The target is a transcriptional repressor from a Vulcanimicrobiota bacterium: METEYETRPREAIARILRAEPRFFSAAELCARLDESGTPVSRATVYRTLERLAAKGEAALRLNDRGEATFMSCDNGHHHHAICRSCGRVEDVACGALDSFVDRLRSLHGFQLDEHSLEFHGKCRSCV

The starting binder is a nanobody, with both chains numbered sequentially: EVQLVESGGGLVQPGGSLRLSCAASGRTDGALLAGWYRQAPGKGRELVAGILVRIGITGYADSVKGRFTISRDNAKNTLYLQMNSLRPEDTAVYYCAFLVEDLDDPGGGVIMYWGQGTLVTVSS

Structure prediction before any mutation:
């Protein structure tokens, strides 16, 4: 059981990322940490995000303003590709997400956004 | 304290390819994020491809996903941008940038270092 009080910057950053399923910039994370009374430097935020991303627990995306942004990928949260014909479900781990999104765009012209992480279509057998 | 030199820009027809290079020198051991920005005439700079320096995880702007690939050669301390299927709207000055921890700032700040830029023109 985790405590309600965080004593370390890493835990504070991870908590913010897990609480909201959206992409945060390092600046947004710093602002949220300031608001919560746990100020953390920009360098520490980047180092923490880097560690989370290395474990597959955060995903990197660039937003429309050209900023690096990050979203939580917890262990129990997998992205799914669901066949609407036969009901087959494939899990898509966050570590493969960018390659998978690029493949869908290349093969089928889909432009996916960060909040549409459940894919519906036809599997290879049903096309 | 970090110097960045871009190369590889030029004139190319729509659908063509170019590979940009960025040679980095100086104190890059504190680097957190590296990337390629571009600036079209009359517009602000935008990050189009980024890489988390220590672990190699990449990210792309939606406008270039599937067409551009960022990579890094650690031995040569060189950042690359492979640009395929180029479009006229990709015309811009492309800048290499490194975001580096400011080790002299007790507040844990960061410094953005920029190259001089290399022009990419996509025109028929």
């Amino acid at each position: 059981m985790e405590t309600e009080y965080e004593t370390r910057p890493r835990e504070a950053i991870a908590r913010i990322l897990r609480a909201e399923p959206r992409f945060f910039s390092a600046a947004e994370l710093c602002a949220r940490l300031d608001e919560s009374g746990t100020p953390v430097s920009r360098a520490t935020v980047y180092r923490t995000l880097e560690r989370l991303a290395a474990k597959g627990e955060a995903a990197l995306r660039l937003n429309d303003r050209g900023e690096a942004t990050f979203m939580s990928c917890d262990n129990g949260h997998h992205h799914h590709a669901i066949c609407r014909s036969c009901g087959r479900v494939e899990d898509v781990a966050c570590g493969a997400l960018d390659s998978f999104v690029d493949r869908l765009r290349s093969l089928h012209g889909f432009q996916l956004d960060e909040h549409s992480l459940e894919f519906h279509g036809k599997c290879r057998s049903c096309v | 304290e970090v110097q960045l030199v871009e190369s590889g820009g030029g004139l190319v027809q729509p659908g063509g390819s170019l590979r940009l290079s960025c040679a980095a020198s100086g104190r890059t051991d504190g680097a957190l994020l590296a990337g390629w920005y571009r600036q079209a005439p009359g517009k602000g700079r935008e990050l189009v491809a980024g890489i988390l320096v220590r672990i190699g995880i990449t990210g792309y702007a939606d406008s270039v996903k599937g067409r551009f690939t960022i990579s890094r050669d650690n031995a040569k301390n060189t950042l690359y941008l492979q640009m395929n299927s180029l479009r006229p709207e990709d015309t811009a000055v492309y800048y290499c940038a490194f975001l580096v921890e400011d080790l002299d700032d007790p507040g844990g700040g960061v410094i953005m270092y920029w190259g001089q830029g290399t022009l990419v023109t996509v025109s028929s």

Every structure and outcome here is computed, so each verdict is a prediction and not a measurement.

Step 1 changes the starting design, our first template, by G to R at position 50 in CDR2 and V to T at position 110 in CDR3. G50 grazes target L60 and L62, while V110 rests against target R42 and A43. Judge this variant: does predicted binding drop?

Result: Yes, it drops sharply, and no reliable pose emerges. A bulky charge beside leucines or a polar group at a packing site could each be responsible. The template stays.

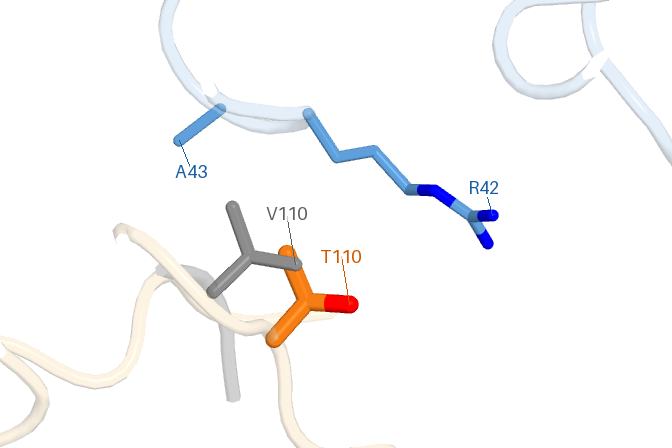
V to T at position 110 beside target R42 and A43, with the old side chain gray, the new one orange and target residues blue. Throughout, dashed lines are the polar contacts of just the one model drawn; the text counts only contacts that most of the models share.

Step 2 makes V to L at position 53 in CDR2 and V to M at position 110. V53 only brushes target E50, and V110 lies against target R42 and A43. Is this variant predicted to be a stronger binder?

Result: No, it is far weaker, with no dependable placement on the target. Both side chains grow longer, which may crowd the fit, but neither can be blamed alone. Both changes are dropped.

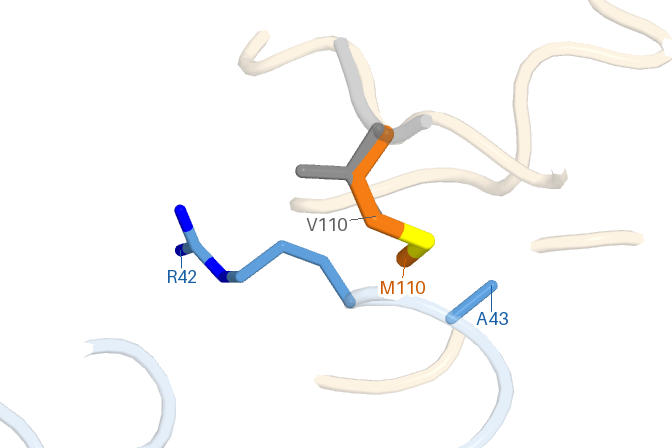
V to M at position 110, overlaid on the earlier pose, with target R42 and A43.

Step 3 makes only G to R at position 50, where the glycine grazes target L60 and L62. Assuming this variant were built, would it beat the template at binding?

Result: Probably not; it is predicted to fall far short, with an uncertain pose. Arginine is likely too long and too charged for this nonpolar spot. It could account for step 1 by itself, leaving threonine at 110 unjudged. The template stays.

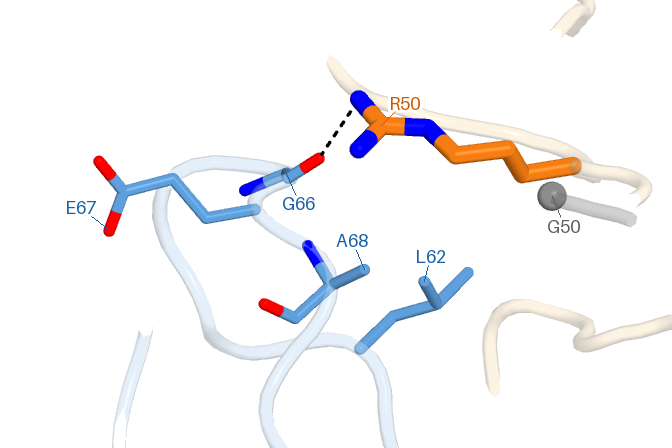
G to R at position 50, with target L62, G66, E67 and A68.

Step 4 makes L to I at position 52 and G to L at position 59, both in CDR2. L52 leans on target F70, and G59 skims target L60 and L62. Does predicted binding drop?

Result: Yes, it drops, and the pose is unreliable. Isoleucine branches nearer the backbone and may meet F70 less well, or leucine may fit poorly at 59. Neither change is kept.

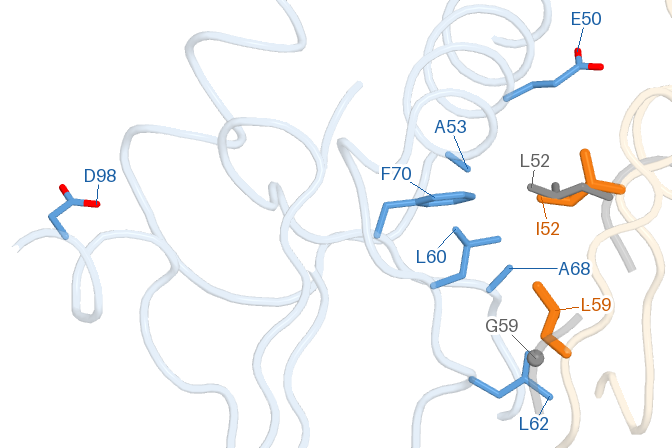
L to I at position 52 and G to L at position 59, with target residues including L60, L62 and F70.

Step 5 makes L to E at position 103 and M to Q at position 112. Neither of these CDR3 residues touches the target consistently. Is this variant a stronger binder in the prediction?

Result: Yes, stronger. The new residues also make no lasting contact, though binder framework residue L47 gains a backbone hydrogen bond with target G66. Polar side chains may suit these positions better, but the contacts do not explain the gain. Both changes enter the template.

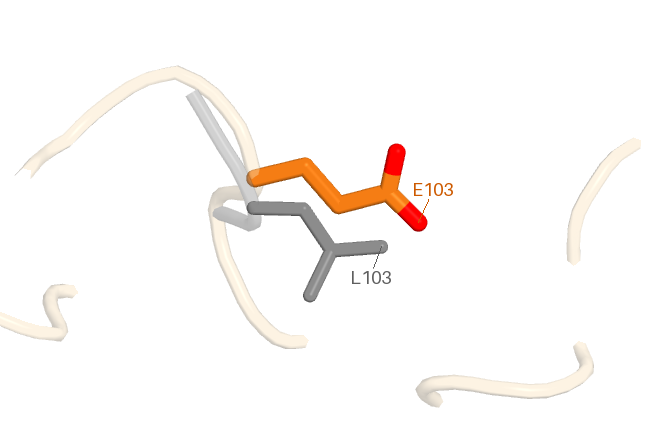
L to E at position 103, with the old binder overlaid on the new pose and no target residue near enough to draw.

Step 6 makes R to K at position 54 in CDR2 and G to D at position 59. R54 lies against target E50 and forms a salt bridge with it, while G59 skims target L60 and L62. If built, would this variant outdo the template?

Result: Probably not; they are predicted to be about even. K54 still touches E50 but loses the salt bridge. D59 settles against target L60, R61 and L62 and hydrogen-bonds to the L62 backbone, while binder L47 loses its bond to target G66. Gains and losses may cancel. The template stays.

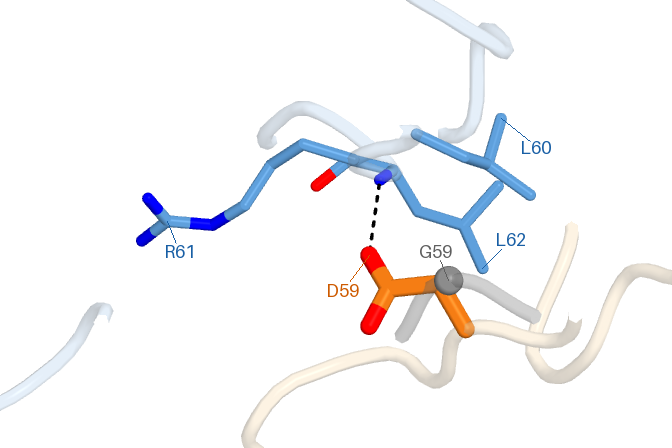
G to D at position 59, with target L60, R61 and L62.

Step 7 makes L to F at position 33 in CDR1 and G to Y at position 108 in CDR3. L33 brushes target Y46 and A68, and G108 shares a backbone hydrogen bond with target A43. Judge the pair: does computed binding drop?

Result: Yes, it drops. F33 now presses on Y46 and A68, and Y108 on target S41. Binder L32 reaches target R47, and binder G107 hydrogen-bonds to S41. The bond to A43 is gone, however, and the added contacts may not make up for it. Both changes are discarded.

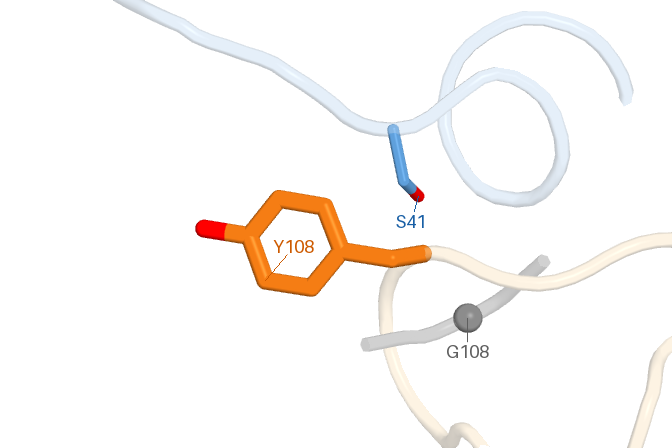
G to Y at position 108, with target S41.

Step 8 makes L to I at position 32 in CDR1, where the leucine sits against target A43 and Y46. Is this variant expected to bind more strongly?

Result: Yes, more strongly. I32 keeps Y46 and gives up A43. The binder's G30 backbone gains a hydrogen bond to target R47, and binder L52 reaches target L60. Isoleucine's earlier branch probably shifts CDR1 into a better fit along the target helix. I32 joins the template.

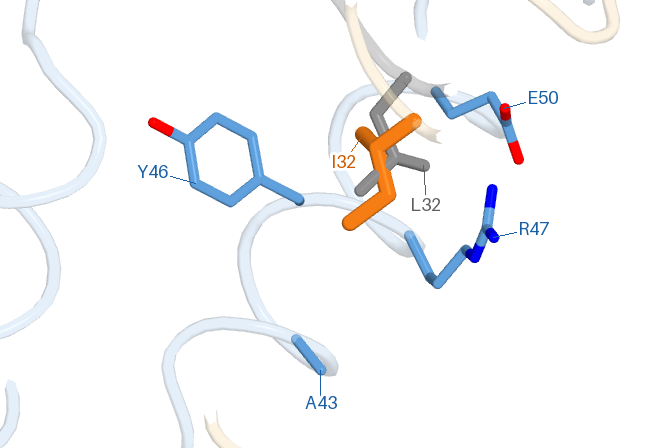
L to I at position 32, with target A43, Y46, R47 and E50.

Step 9 makes I to L at position 32 and V to I at position 100 in CDR3. I32 rests on target Y46, and V100 has no consistent target contact. Would this variant, once built, beat the template?

Result: Probably not; it is predicted to fall short. L32 regains target A43, but the bond from binder G30 to target R47 disappears, and I100 stays out of contact. This mirrors step 8, so the return to leucine is the likelier cause. The template stays.

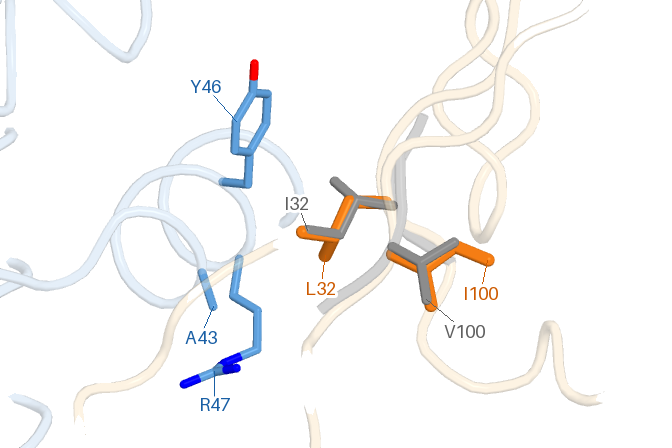
I to L at position 32 and V to I at position 100, with target A43, Y46 and R47.

Step 10 makes R to N at position 54 and L to F at position 99 in CDR3. R54 forms its salt bridge with target E50 and also lies against the like-charged target R47. L99 touches target Y46. Does modelled binding drop?

Result: Yes, steeply, and no trustworthy pose remains. Asparagine lacks arginine's reach and charge, and phenylalanine may crowd Y46. Either could matter, and neither is kept.

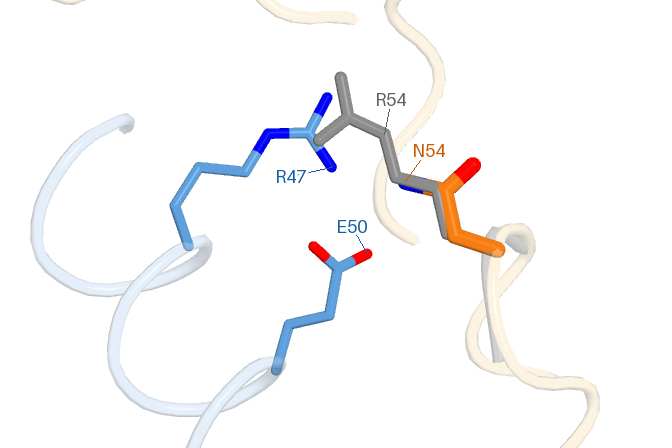
R to N at position 54, overlaid on the earlier pose, with target R47 and E50.

Step 11 makes T to F at position 58 in CDR2 and E to I at position 101 in CDR3. T58 grazes target L60. E101 lies against target A43 and R47, forming a salt bridge with the latter. Is this a stronger binder by prediction?

Result: No, it is weaker. F58 still only grazes L60. I101 touches both former partners but cannot form the salt bridge, and binder G30 also loses its bond to R47. Leaving that arginine without these polar partners is the likely cost. The template stays.

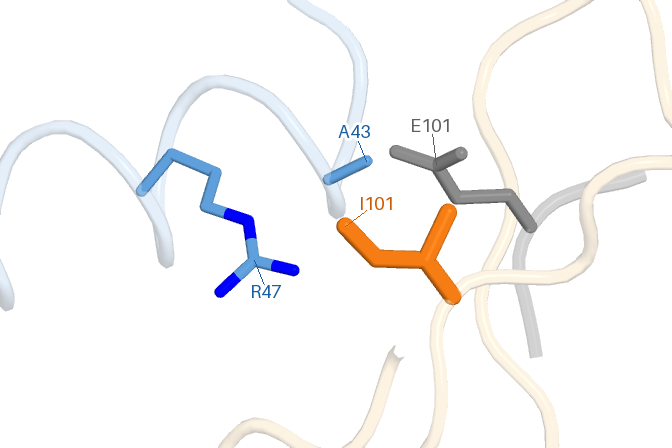
E to I at position 101, with target A43 and R47.

Step 12 makes I to L at position 55 and I to L at position 57, both in CDR2. I55 covers target E50, A53 and A54, and I57 touches target A53. Assuming this variant were built, would it beat the template?

Result: Probably not; the prediction puts it far behind. L55 keeps only E50, and L57 shifts to target L60. Binder L52 loses target F70, and binder R54 loses E50, salt bridge included. Isoleucine's shape at one or both positions seems to seat the loop against the helix. Both isoleucines remain.

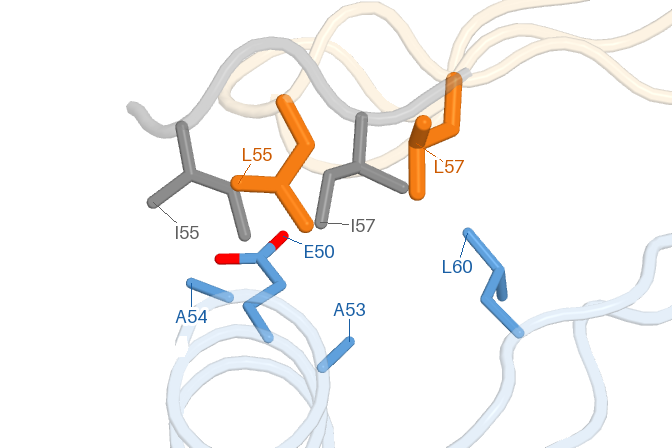
I to L at positions 55 and 57, with target E50, A53, A54 and L60.

Step 13 makes A to E at position 31 in CDR1 and R to D at position 54. The A31 backbone hydrogen-bonds to target R47, and R54 touches R47 while pairing with target E50. Judge this variant: does predicted binding drop?

Result: Yes, by a wide margin. E31 loses the hydrogen bond and hardly meets R47. D54 gains a salt bridge with R47 and a backbone hydrogen bond to E50, but puts its negative charge close to that glutamate. Repulsion and the lost bond may both contribute. The template stays.

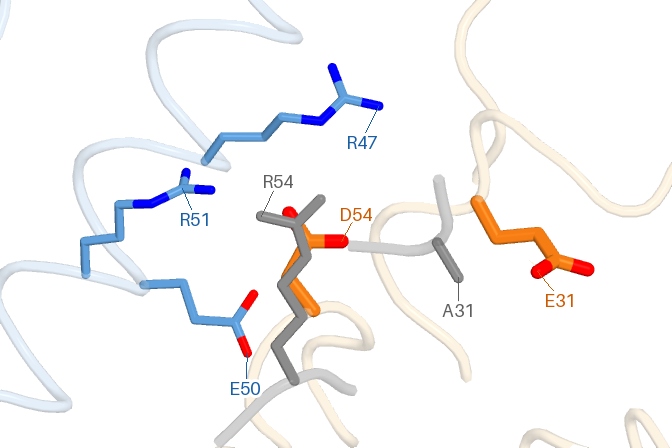
R to D at position 54 and A to E at position 31, with target R47, E50 and R51.

Step 14 makes L to I at position 33 and G to L at position 108. L33 brushes target A68, while the G108 backbone hydrogen-bonds to target S41 and A43. Is this variant predicted to bind more strongly?

Result: No, it is much weaker. I33 reaches target Y46, but L108 loses its hydrogen bonds and only skims target S41 and R42. Binder G30 lets go of target R47, and binder L52 of target F70. As in step 7, a large side chain at 108 may keep the backbone from approaching, though position 33 changes both times. Neither change is kept.

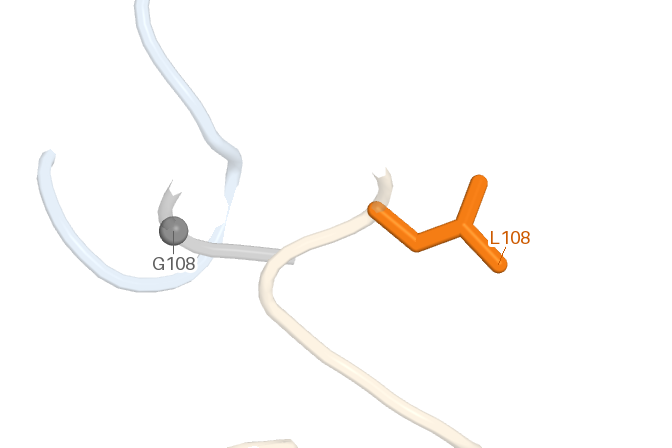
G to L at position 108, with the old binder overlaid on the new pose and no target residue near enough to draw.

Step 15 makes G to V at position 50 and G to K at position 107 in CDR3. G50 grazes target L60 and L62, and G107 grazes target S41. If built, would this variant beat the template?

Result: Most likely, yes; it is predicted to bind better. V50 nestles against L62, while K107 remains marginal at S41. Binder L33 gains target Y46, binder I57 gains target L60, and framework D62 is no longer close to the like-charged target D64. Compact, nonpolar valine plausibly fills a space that arginine could not use, although lysine may contribute. Both changes enter the template.

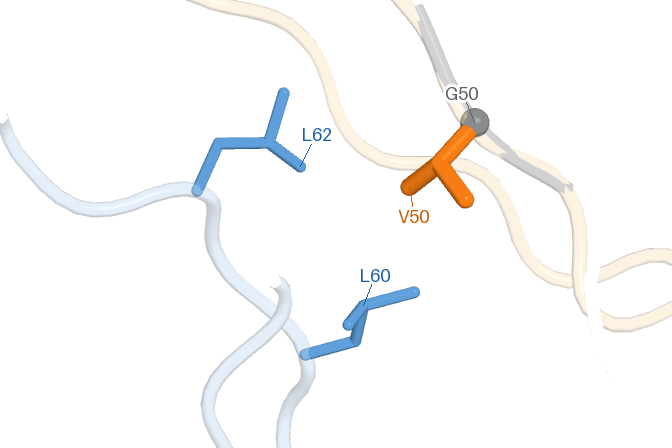
G to V at position 50, with the old binder overlaid on the new pose, beside target L60 and L62.

Step 16 makes I to Y at position 57 and G to S at position 108. I57 lies against target A53 and L60, and G108 shares a backbone hydrogen bond with target A43. Does computed binding drop?

Result: Yes, it drops. Y57 keeps both partners, and S108 makes backbone hydrogen bonds with target R42 and A43, though binder E101 slips off A43. These modest shifts do not clearly explain the loss. The template stays.

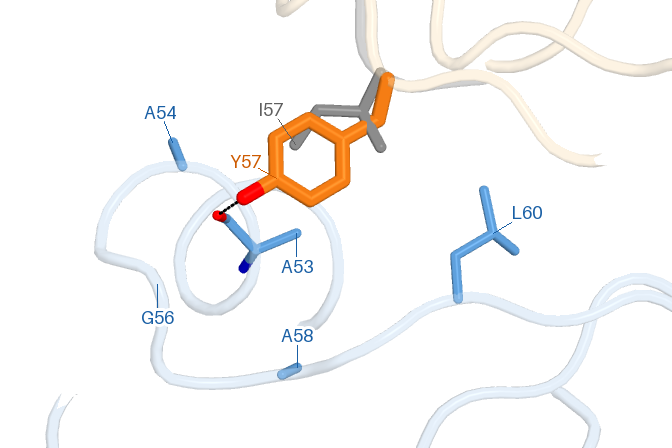
I to Y at position 57, with target residues including A53, A54 and L60.

The best design is the template from step 15, carrying I32, V50, E103, K107 and Q112. It is predicted to bind far better than the start, with a confidently modelled interface: EVQLVESGGGLVQPGGSLRLSCAASGRTDGAILAGWYRQAPGKGRELVAVILVRIGITGYADSVKGRFTISRDNAKNTLYLQMNSLRPEDTAVYYCAFLVEDEDDPKGGVIQYWGQGTLVTVSS

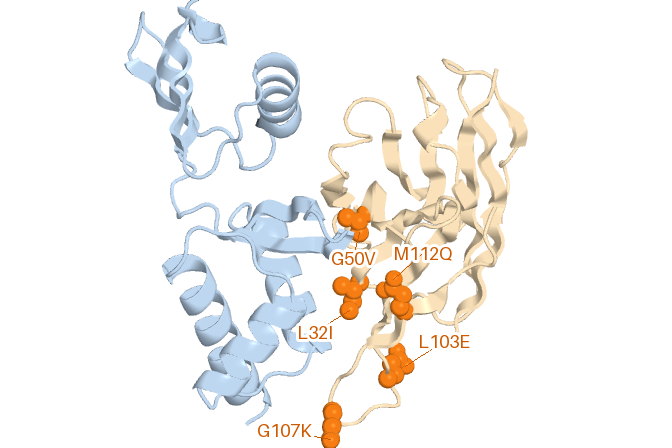
The final complex, with the target pale blue, the binder pale orange and side chains that differ from the start as orange spheres.

For this target, the predictions favor aliphatic side chains of the right shape. Binder I32, L33 and L99 gather around target Y46, with isoleucine preferred over leucine at 32. Binder L47, V50 and L52 cover the strand patch of target L60, L62, G66 and F70. Binder I55 and I57 meet the helix around target A53, and V110 rests on target R42 and A43.

The favored polar contacts are an acid at binder position 101 and the backbone at 30 and 31 for target R47, a long positive side chain at 54 for target E50, and glycine at 108 for the backbone of target A43. Polar residues at 103 and 112 help as a pair, away from the interface.

The clearest thing to avoid is arginine at 50. Because the other changes come in pairs, the predictions argue more tentatively against short or acidic residues at 54, a nonpolar residue at 101, leucines at 55 and 57, and replacing the glycine at 108.